Student: The target is a pentapeptide repeat protein from Lachnospiraceae.

Target sequence: MLEHDIYKAIAGEETIAGLAYTNEEIVDTKINRIEFDGIVFSKCRFVNCDFSGSSFLNVAFLNCDLSNCRFQNCYFRDTKLNECKGDGSNFSQSSLHRVIFESGSFHYSNFTNILSDNCCMSNVDFCDSAFQEMKIKKILFHTVNLSRCDFFRTKLKGIDLSTCNLEGITVSDTFKELQGAKISAIQAMDIVQLLGIKIV

Starting minibinder: NEEETEAAIAILSSMFEESERLVSPEDRDYLENVILPIFQDAAESRIGIHLRGAYYQISFFLDYVRDVAAEAEAEANQ

Predicted structure:
């Protein structure tokens, strides 16, 4: 049982490694500064859990509910989140290295101040989420709903957003975040609307 | 130990909140030659396993700032 293994890992200061958990539910639990290595979570539900300061190495979250969980100051490496529900989750100030988000929903999520390298987000709905002040070496977006997301002070130079929904995004008044970003011609209408220009 | 853990938390918070001001050559030298070895030693011990995450993040952040510095140098040489 996952909750028992978490308790043992905290008490023994040990890594949770090489295990698979299915259909587990964890509620109101502090899971701080725990190292997960080679773990698969399938159809697990985490309710109001705090993972702050934890590390996820070679981890897979498959069909998990991570809604309203705190992942602040975490380190993720070689980790996949597939078909997850992470609405209201908080990843702020985390480091993401070779992380994949595939399908699912992360509405009202917080990715402020993350450091990202070799990450991929595909077929995911991030509407109404914060992507402020990100440090990006490499990130790929494929068919992602970024509507009403906040990119204040995130430099999108060289980022291909051409397959994404950009309606209603927030940037600074200078629009510097968008310099060098790649969009489709149709998406230019979304950018013009940010200036307050009506398109007839 | 607890003092090192609290120091790691403070460093990580500072890195992510004011990282561009902490990217100076002096700050990079301090992080790389003073702070990182402390966490590396702690992370390699049984007692320091909870500090291993901080070590990963600091190391990953230093890689980022080195790449930014290298890109700036390449542009200046064009």
């Amino acid at each position: 049982m996952l909750e028992h293994d978490i308790y043992k890992a905290i008490a023994g200061e040990e890594t949770i490694a090489g295990l698979a958990y299915t259909n587990e539910e964890i509620v109101d639990t502090k899971i701080n500064r725990i190292e997960f290595d080679g773990i698969v979570f399938s159809k697990c539900r985490f309710v109001n859990c705090d993972f702050s300061g934890s590390s996820f190495l070679n981890v897979a979250f498959l069909n998990c509910d991570l809604s309203n969980c705190r992942f602040q100051n975490c380190y993720f490496r070689d980790t996949k989140l597939n078909e997850c529900k992470g609405d209201g989750s908080n990843f702020s100030q985390s480091s993401l290295h070779r992380v994949i988000f595939e399908s699912g929903s992360f509405h009202y999520s917080n990715f402020t101040n993350i450091l990202s390298d070799n990450c991929c987000m595909s077929n995911v709905d991030f509407c109404d989420s914060a992507f402020q002040e990100m440090k990006i070496k490499k990130i790929l977006f494929h068919t992602v709903n970024l509507s009403r997301c906040d990119f204040f002070r995130t430099k999108l130079k060289g980022i291909d957003l051409s397959t994404c929904n950009l309606e209603g995004i927030t940037v600074s008044d200078t629009f510097k975040e968008l310099q060098g970003a790649k969009i489709s011609a149709i998406q230019a209408m979304d950018i013009v609307q940010l200036l307050g220009i009506k398109i007839v | 130990n607890e003092e090192e853990t609290e120091a790691a938390i403070a460093i990580l918070s500072s890195m992510f909140e004011e990282s561009e001001r902490l990217v100076s050559p002096e700050d990079r030298d301090y992080l790389e030659n003073v702070i990182l070895p402390i966490f590396q030693d702690a992370a390699e011990s049984r007692i320091g396993i909870h500090l291993r995450g901080a070590y990963y993040q600091i190391s990953f952040f230093l890689d980022y700032v080195r790449d930014v510095a290298a890109e700036a140098e390449a542009e200046a040489n064009q």

Tutor: Every structure and outcome here is a computed prediction, not a laboratory measurement.

Student: Binder Tyr56, on helix 3, hydrogen bonds to target Glu35 and rests against Leu57 and Tyr75. Does Tyr56Ala damage the interface?

Tutor: Yes, predicted binding suffers badly, and no reliable binding arrangement emerges. Alanine removes both the hydroxyl and the ring, probably leaving a hydrophobic patch on the target uncovered.

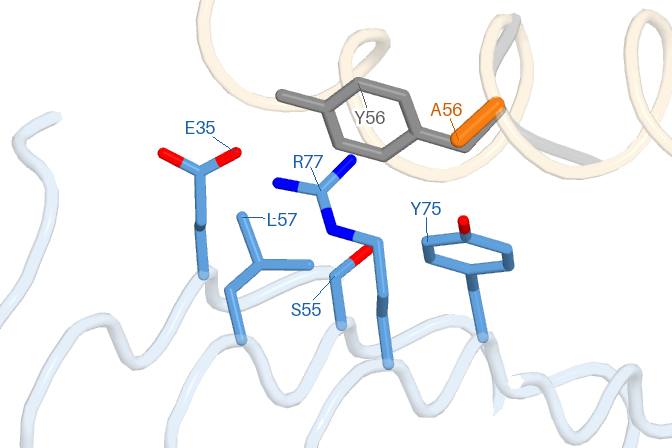
Tyr56Ala laid onto the starting pose near target Glu35, Leu57 and Tyr75, with the old side chain gray, the new one orange and target residues blue. Each close-up shows one of several predicted models, with close polar atoms joined by dashes; the text counts only contacts that most of the models share.

Student: Binder Glu17, on helix 1, hydrogen bonds to target Gln93. Where does Glu17Ala stand relative to the starting design?

Tutor: About level in predicted binding. Alanine only grazes target Asn113, Glu133 and Lys135. The lost hydrogen bond seems to be worth little, perhaps because water can satisfy the same groups.

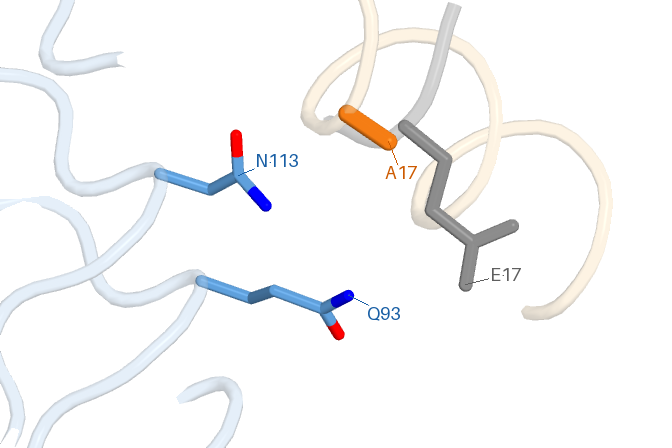
Glu17Ala with target Gln93 and Asn113.

Student: Binder Tyr64, on helix 3, lies against target Leu115, Lys135 and Lys137. Is binding gained or reduced with Tyr64Glu?

Tutor: Greatly reduced in the prediction, with no dependable pose. A negative charge looks attractive beside lysines, but their side chains are mostly hydrocarbon. Together with the leucine, they probably offer a surface better suited to a ring.

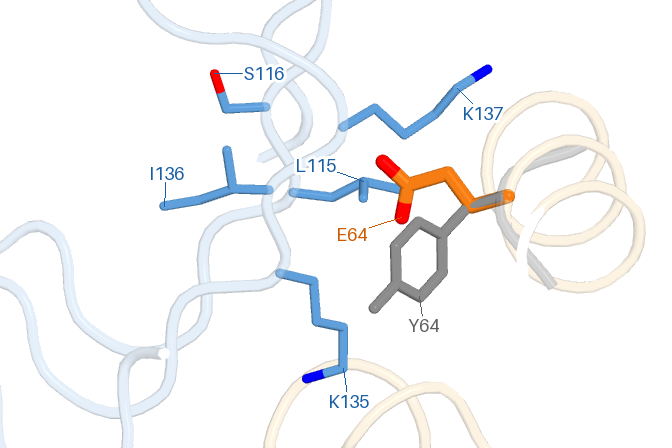
Tyr64Glu laid onto the starting pose near target Leu115, Lys135 and Lys137.

Student: Binder Phe60, also on helix 3, contacts target Tyr75, Ser95, Leu96, His97, Leu115 and Asp117. What consequence does Phe60Met have?

Tutor: Predicted binding becomes stronger. Methionine gives up Tyr75 but keeps the other contacts, and its flexible hydrophobic chain may fit this uneven surface better than a rigid ring. This mutant becomes the incumbent, so Met60 carries forward.

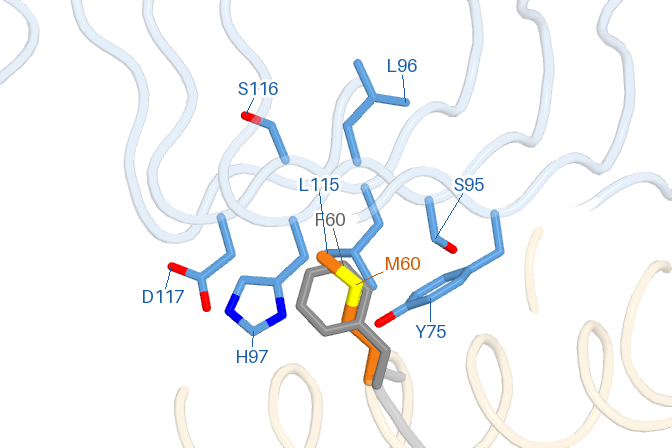
Phe60Met with target Tyr75, Ser95, Leu96, His97, Leu115 and Asp117.

Student: Binder Gln57 hydrogen bonds to the backbone of target Asn73 and leans on Tyr75. Judge Gln57Arg: does binding drop?

Tutor: No, it is predicted to hold steady, and the incumbent stays. Arginine loses the hydrogen bond but lies against both Asn73 and Tyr75, so packing by its long side chain may compensate.

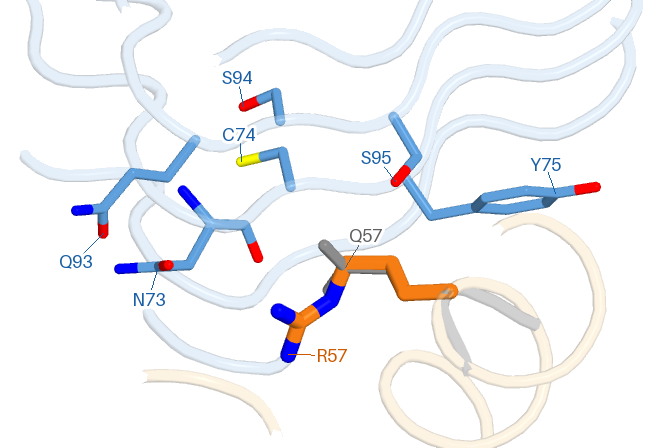
Gln57Arg with target Asn73 and Tyr75.

Student: Binder Arg66, on helix 3, has no lasting contact with the target. Does Arg66Lys harm the interface?

Tutor: No, binding likely holds in the model. Lysine keeps the charge and also stays clear of the target, which probably explains the tolerance. Elsewhere, binder His50 stops packing against target Arg33, at no evident cost.

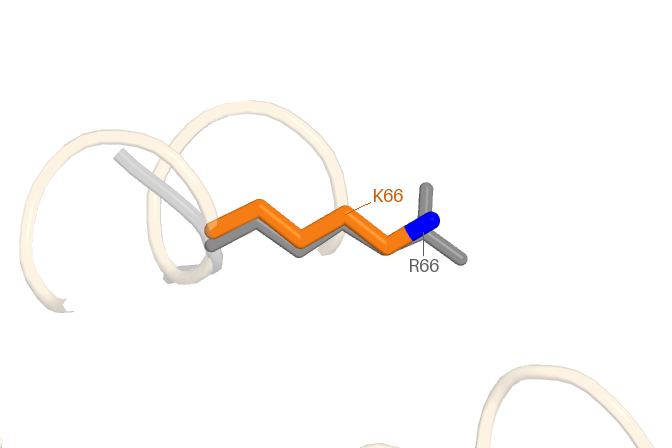
Arg66Lys, with no target residue close enough to be drawn.

Student: In the incumbent, binder Glu17 rests against target Gln93. Where does Glu17Ala stand now that Met60 is present?

Tutor: Level with the incumbent in predicted binding. Alanine makes no consistent contact. Binder Thr5 and Ser19 pick up contacts with target Arg33 and Lys135 respectively, while binder Arg52 loses its hydrogen bond to target Thr15. Glu17 appears dispensable in both backgrounds.

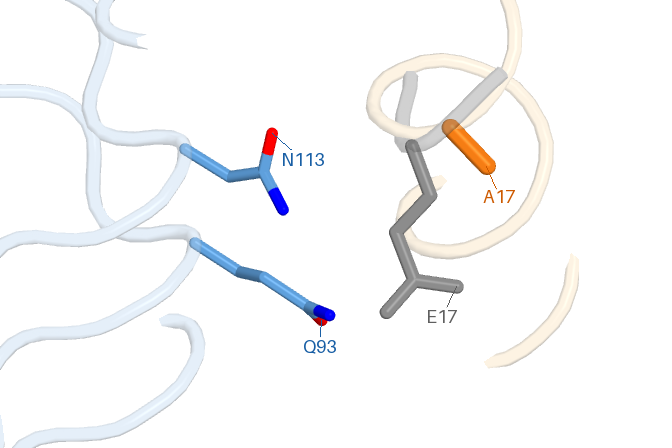
Glu17Ala with target Gln93 and Asn113.

Student: Binder His50, on helix 3, sits against target Arg33. Is binding gained or reduced with His50Asp?

Tutor: Sharply reduced, by prediction, and the binder finds no convincing placement. Aspartate might have paired with the arginine, but it is short, lacks a ring and brings negative charge near target Glu13. Since the histidine's packing lapsed harmlessly with Arg66Lys, losing that contact is unlikely to be the whole explanation.

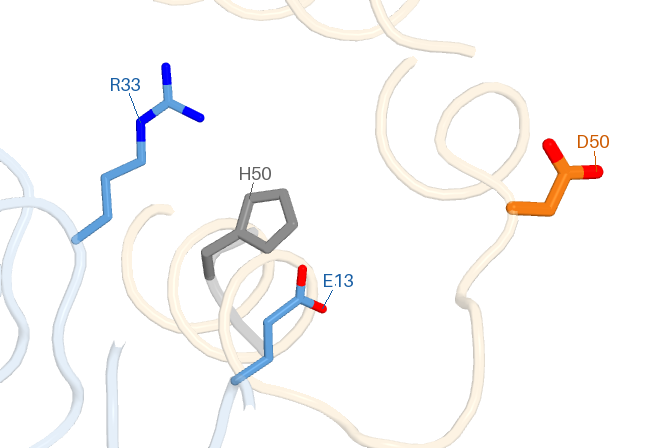
His50Asp laid onto the incumbent's pose near target Glu13 and Arg33.

Student: Binder Arg21, on helix 1, makes no regular contact with the target. What does Arg21Glu do to binding?

Tutor: Essentially nothing, the prediction says. Glutamate just brushes target Lys155, and the hydrogen bond from binder Arg52 to target Thr15 disappears. This position is probably too peripheral for a charge reversal to matter.

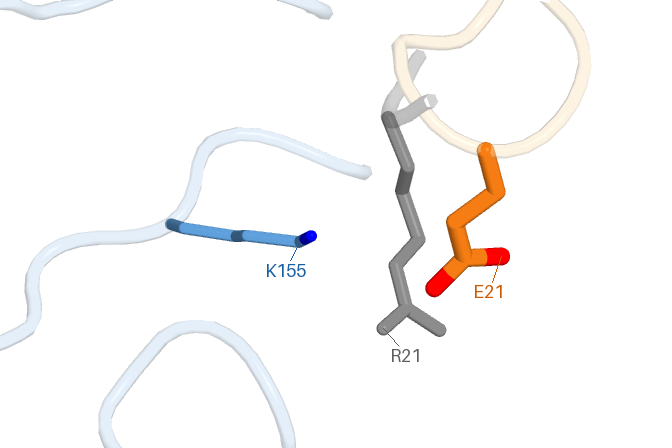
Arg21Glu with target Lys155.

Student: Binder Asp67, on helix 3, forms a salt bridge with target Lys137. Does binding drop with Asp67Glu?

Tutor: No, modelled binding holds steady. Glutamate keeps the bridge and also packs against the lysine, whose flexibility probably accommodates either acid. Binder Ile49 loses contact with target Thr15, and binder His50 with target Arg33.

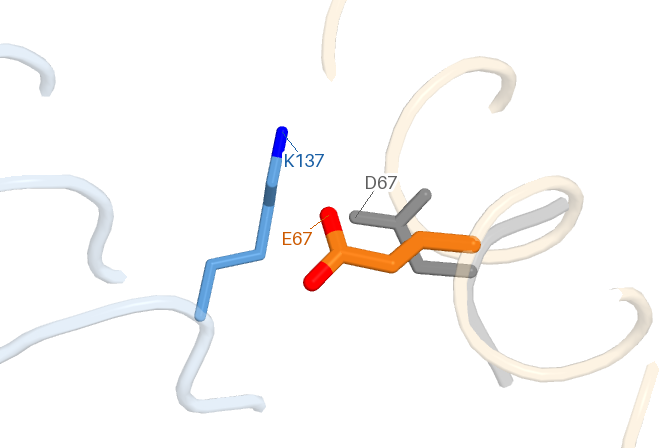
Asp67Glu with target Lys137.

Student: Binder Asp63, a helical turn earlier, only skims target Lys137. Does Asp63Arg damage the interface?

Tutor: Yes, binding is expected to suffer severely, and no trustworthy pose remains. The aspartate's faint contact hardly explains that. Arginine may be too long for the space near target His97, Asp117 and Lys137, and it could also repel the lysine.

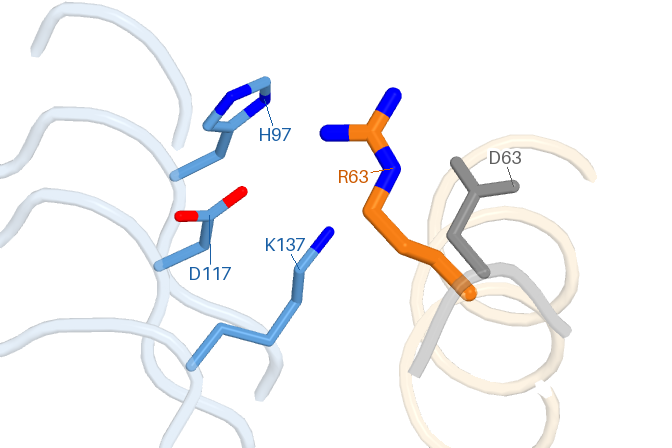
Asp63Arg laid onto the incumbent's pose near target His97, Asp117 and Lys137.

Student: Binder Gln57 still has its hydrogen bond to the target's Asn73 backbone and its contact with Tyr75. Where does Gln57Glu stand?

Tutor: Far behind the incumbent in predicted binding, without a settled pose. Glutamate is nearly the same shape as glutamine but, when charged, cannot donate a hydrogen bond. Arginine lost that bond and was tolerated, so the likelier trouble is a partly buried negative charge facing a backbone carbonyl.

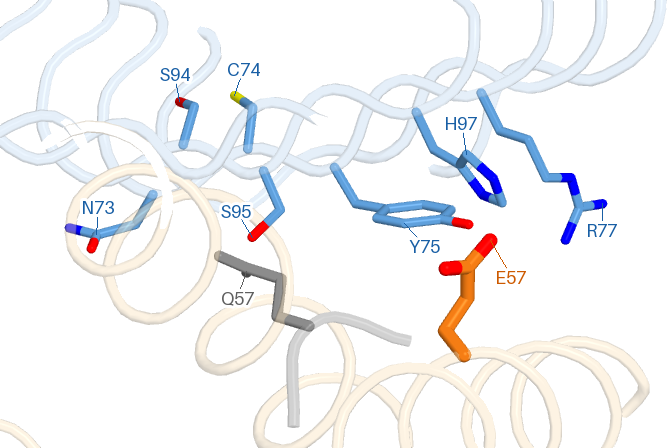
Gln57Glu laid onto the incumbent's pose near target Asn73, Tyr75 and Ser95.

Student: Binder Ile49, on helix 3, lies along the target loop of Glu13, Glu14 and Thr15. Is binding gained or reduced with Ile49Ala?

Tutor: Neither; predicted binding is about the same. Alanine is left with glancing contacts to target Glu13, Thr15 and Glu35. A polar loop probably offers little reward for a large hydrophobic side chain.

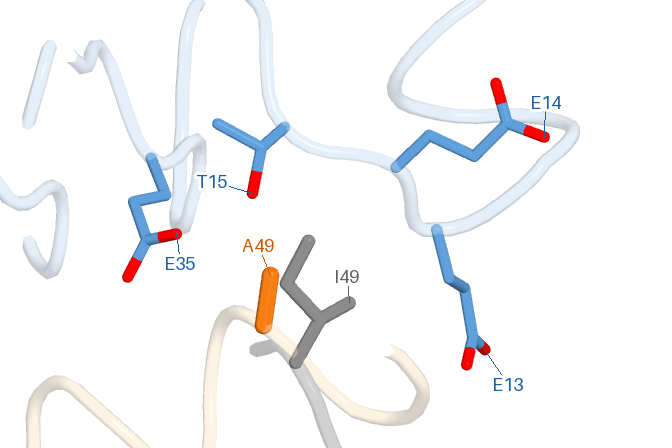
Ile49Ala with target Glu13, Glu14, Thr15 and Glu35.

Student: Binder Glu20, on helix 1, just reaches target Arg153. What follows from Glu20Asp?

Tutor: No real change in computed binding. Aspartate sits near the like charge of target Glu133, perhaps with enough water around to soften the repulsion. Binder Ser19 gains contact with target Lys135, and binder Arg52 loses its hydrogen bond to target Thr15.

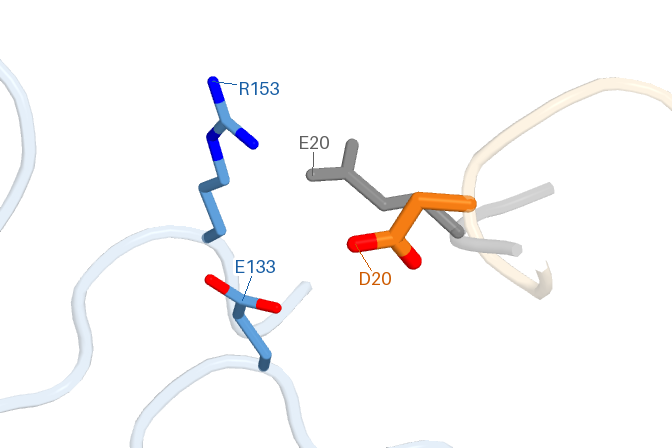
Glu20Asp with target Glu133 and Arg153.

Student: Binder Phe61, on helix 3, rests on target Lys135. Judge Phe61Tyr: does binding fall?

Tutor: No, it stays about the same in the prediction. The ring still meets Lys135, and the added hydroxyl seems neither useful nor obstructive. Binder Ser19 now touches target Glu133, while binder Ile49 parts from target Thr15.

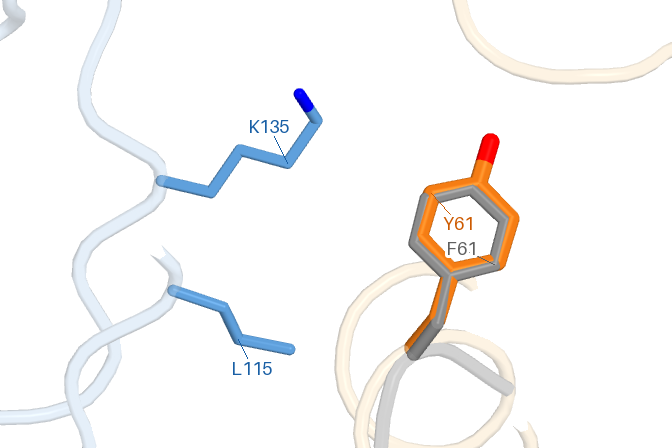
Phe61Tyr with target Leu115 and Lys135.

Student: Binder Tyr64 still lies against target Leu115, Lys135 and Lys137. Does Tyr64Phe hurt the interface?

Tutor: No, predicted binding benefits greatly. Phenylalanine keeps those partners, and the binder shifts on the target. On binder helix 2, Glu26 and Asp27 form salt bridges with target Lys155 and Lys135 respectively, and Tyr30 settles against target Asn113. Binder Ile49 leaves target Glu14 and Thr15, and binder Phe61 leaves target Lys135.

Taken with Tyr64Glu, this suggests the site prefers a nonpolar ring. Removing the hydroxyl may permit the new pose, though the ring's own contacts do not show why. This mutant, carrying Met60 and Phe64, is the new incumbent.

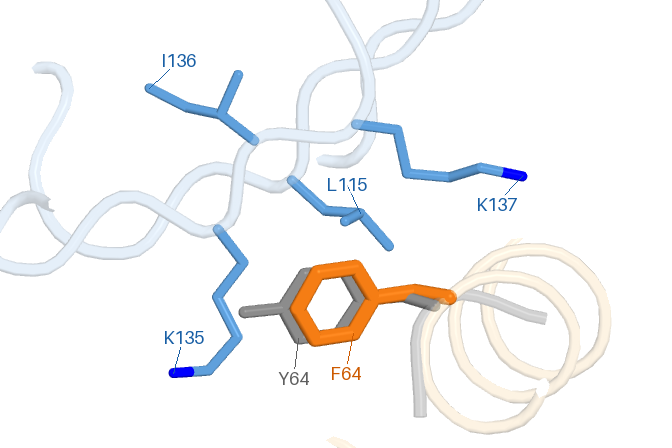
Tyr64Phe with target Leu115, Lys135, Ile136 and Lys137.

Student: In this incumbent, binder Tyr56 covers target Leu57 and Tyr75. Where does Tyr56Ile stand?

Tutor: Far behind in predicted binding, with no credible pose. Since alanine also fares badly, hydrophobic character alone seems insufficient. The patch probably needs the reach and flat face of an aromatic ring.

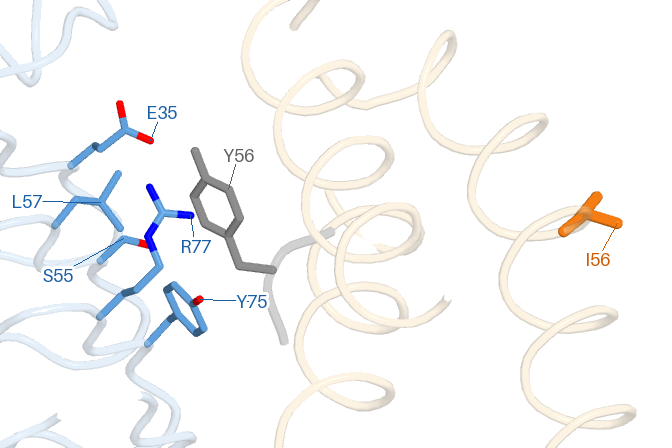
Tyr56Ile laid onto the incumbent's pose near target Glu35, Leu57 and Tyr75.

Student: Binder Asp63 still makes only faint contact with target Lys137. Is binding gained or reduced with Asp63Glu?

Tutor: Heavily reduced, according to the model. Glutamate forms a salt bridge with Lys137 but also approaches the negative charge of target Asp117. Binder Ile49 regains target Glu14 and Thr15, and binder Gln57 hydrogen bonds to target Ser95, yet the contacts newly gained by binder Glu26, Asp27 and Tyr30 vanish. Longer side chains of either charge fare badly here, so length may be the shared problem.

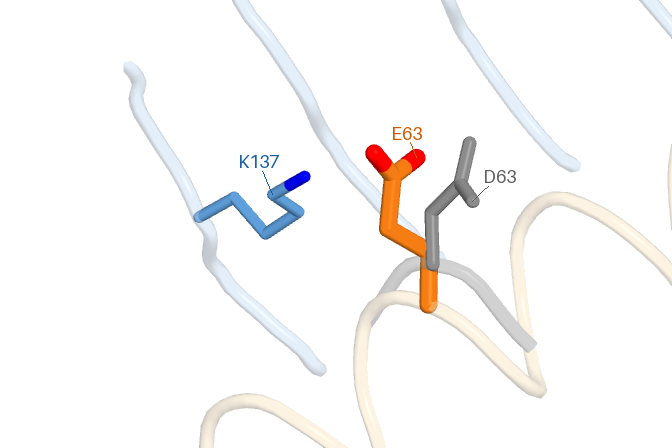
Asp63Glu with target Lys137.

Student: Which design is best overall?

Tutor: The one carrying Phe60Met and Tyr64Phe. Its predicted binding is far better than the starting design's, and its interface is modelled with confidence.

Final sequence: NEEETEAAIAILSSMFEESERLVSPEDRDYLENVILPIFQDAAESRIGIHLRGAYYQISMFLDFVRDVAAEAEAEANQ

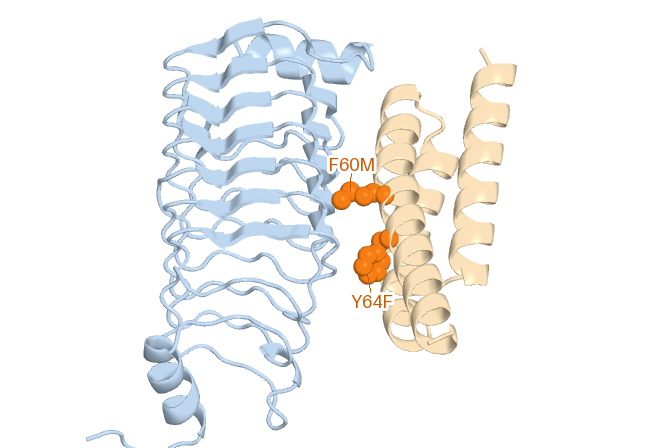
The final complex, with the target pale blue, the binder pale orange and the side chains that differ from the start as orange spheres.

Student: What does this target want from a binder?

Tutor: The predictions favor a hydrophobic stripe along binder helix 3. That means tyrosine at 56 over target Leu57 and Tyr75, flexible methionine at 60 across target Ser95, Leu96, His97, Leu115 and Asp117, and phenylalanine at 64 against target Leu115, Lys135 and Lys137.

Around that stripe they favor histidine at binder position 50 beside target Arg33, glutamine or arginine at 57, and a short aspartate at 63. Either acid at 67 can pair with target Lys137. Binder Glu26, Asp27 and Tyr30 add contacts in the best pose, though no mutation tests them individually. The substitutions at binder positions 17, 20, 21, 49, 61 and 66 make little difference.

The predictions argue against losing the ring at 56, placing an acid at 50, 57 or 64, or lengthening the side chain at 63, even where an opposite charge on the target makes the change look inviting.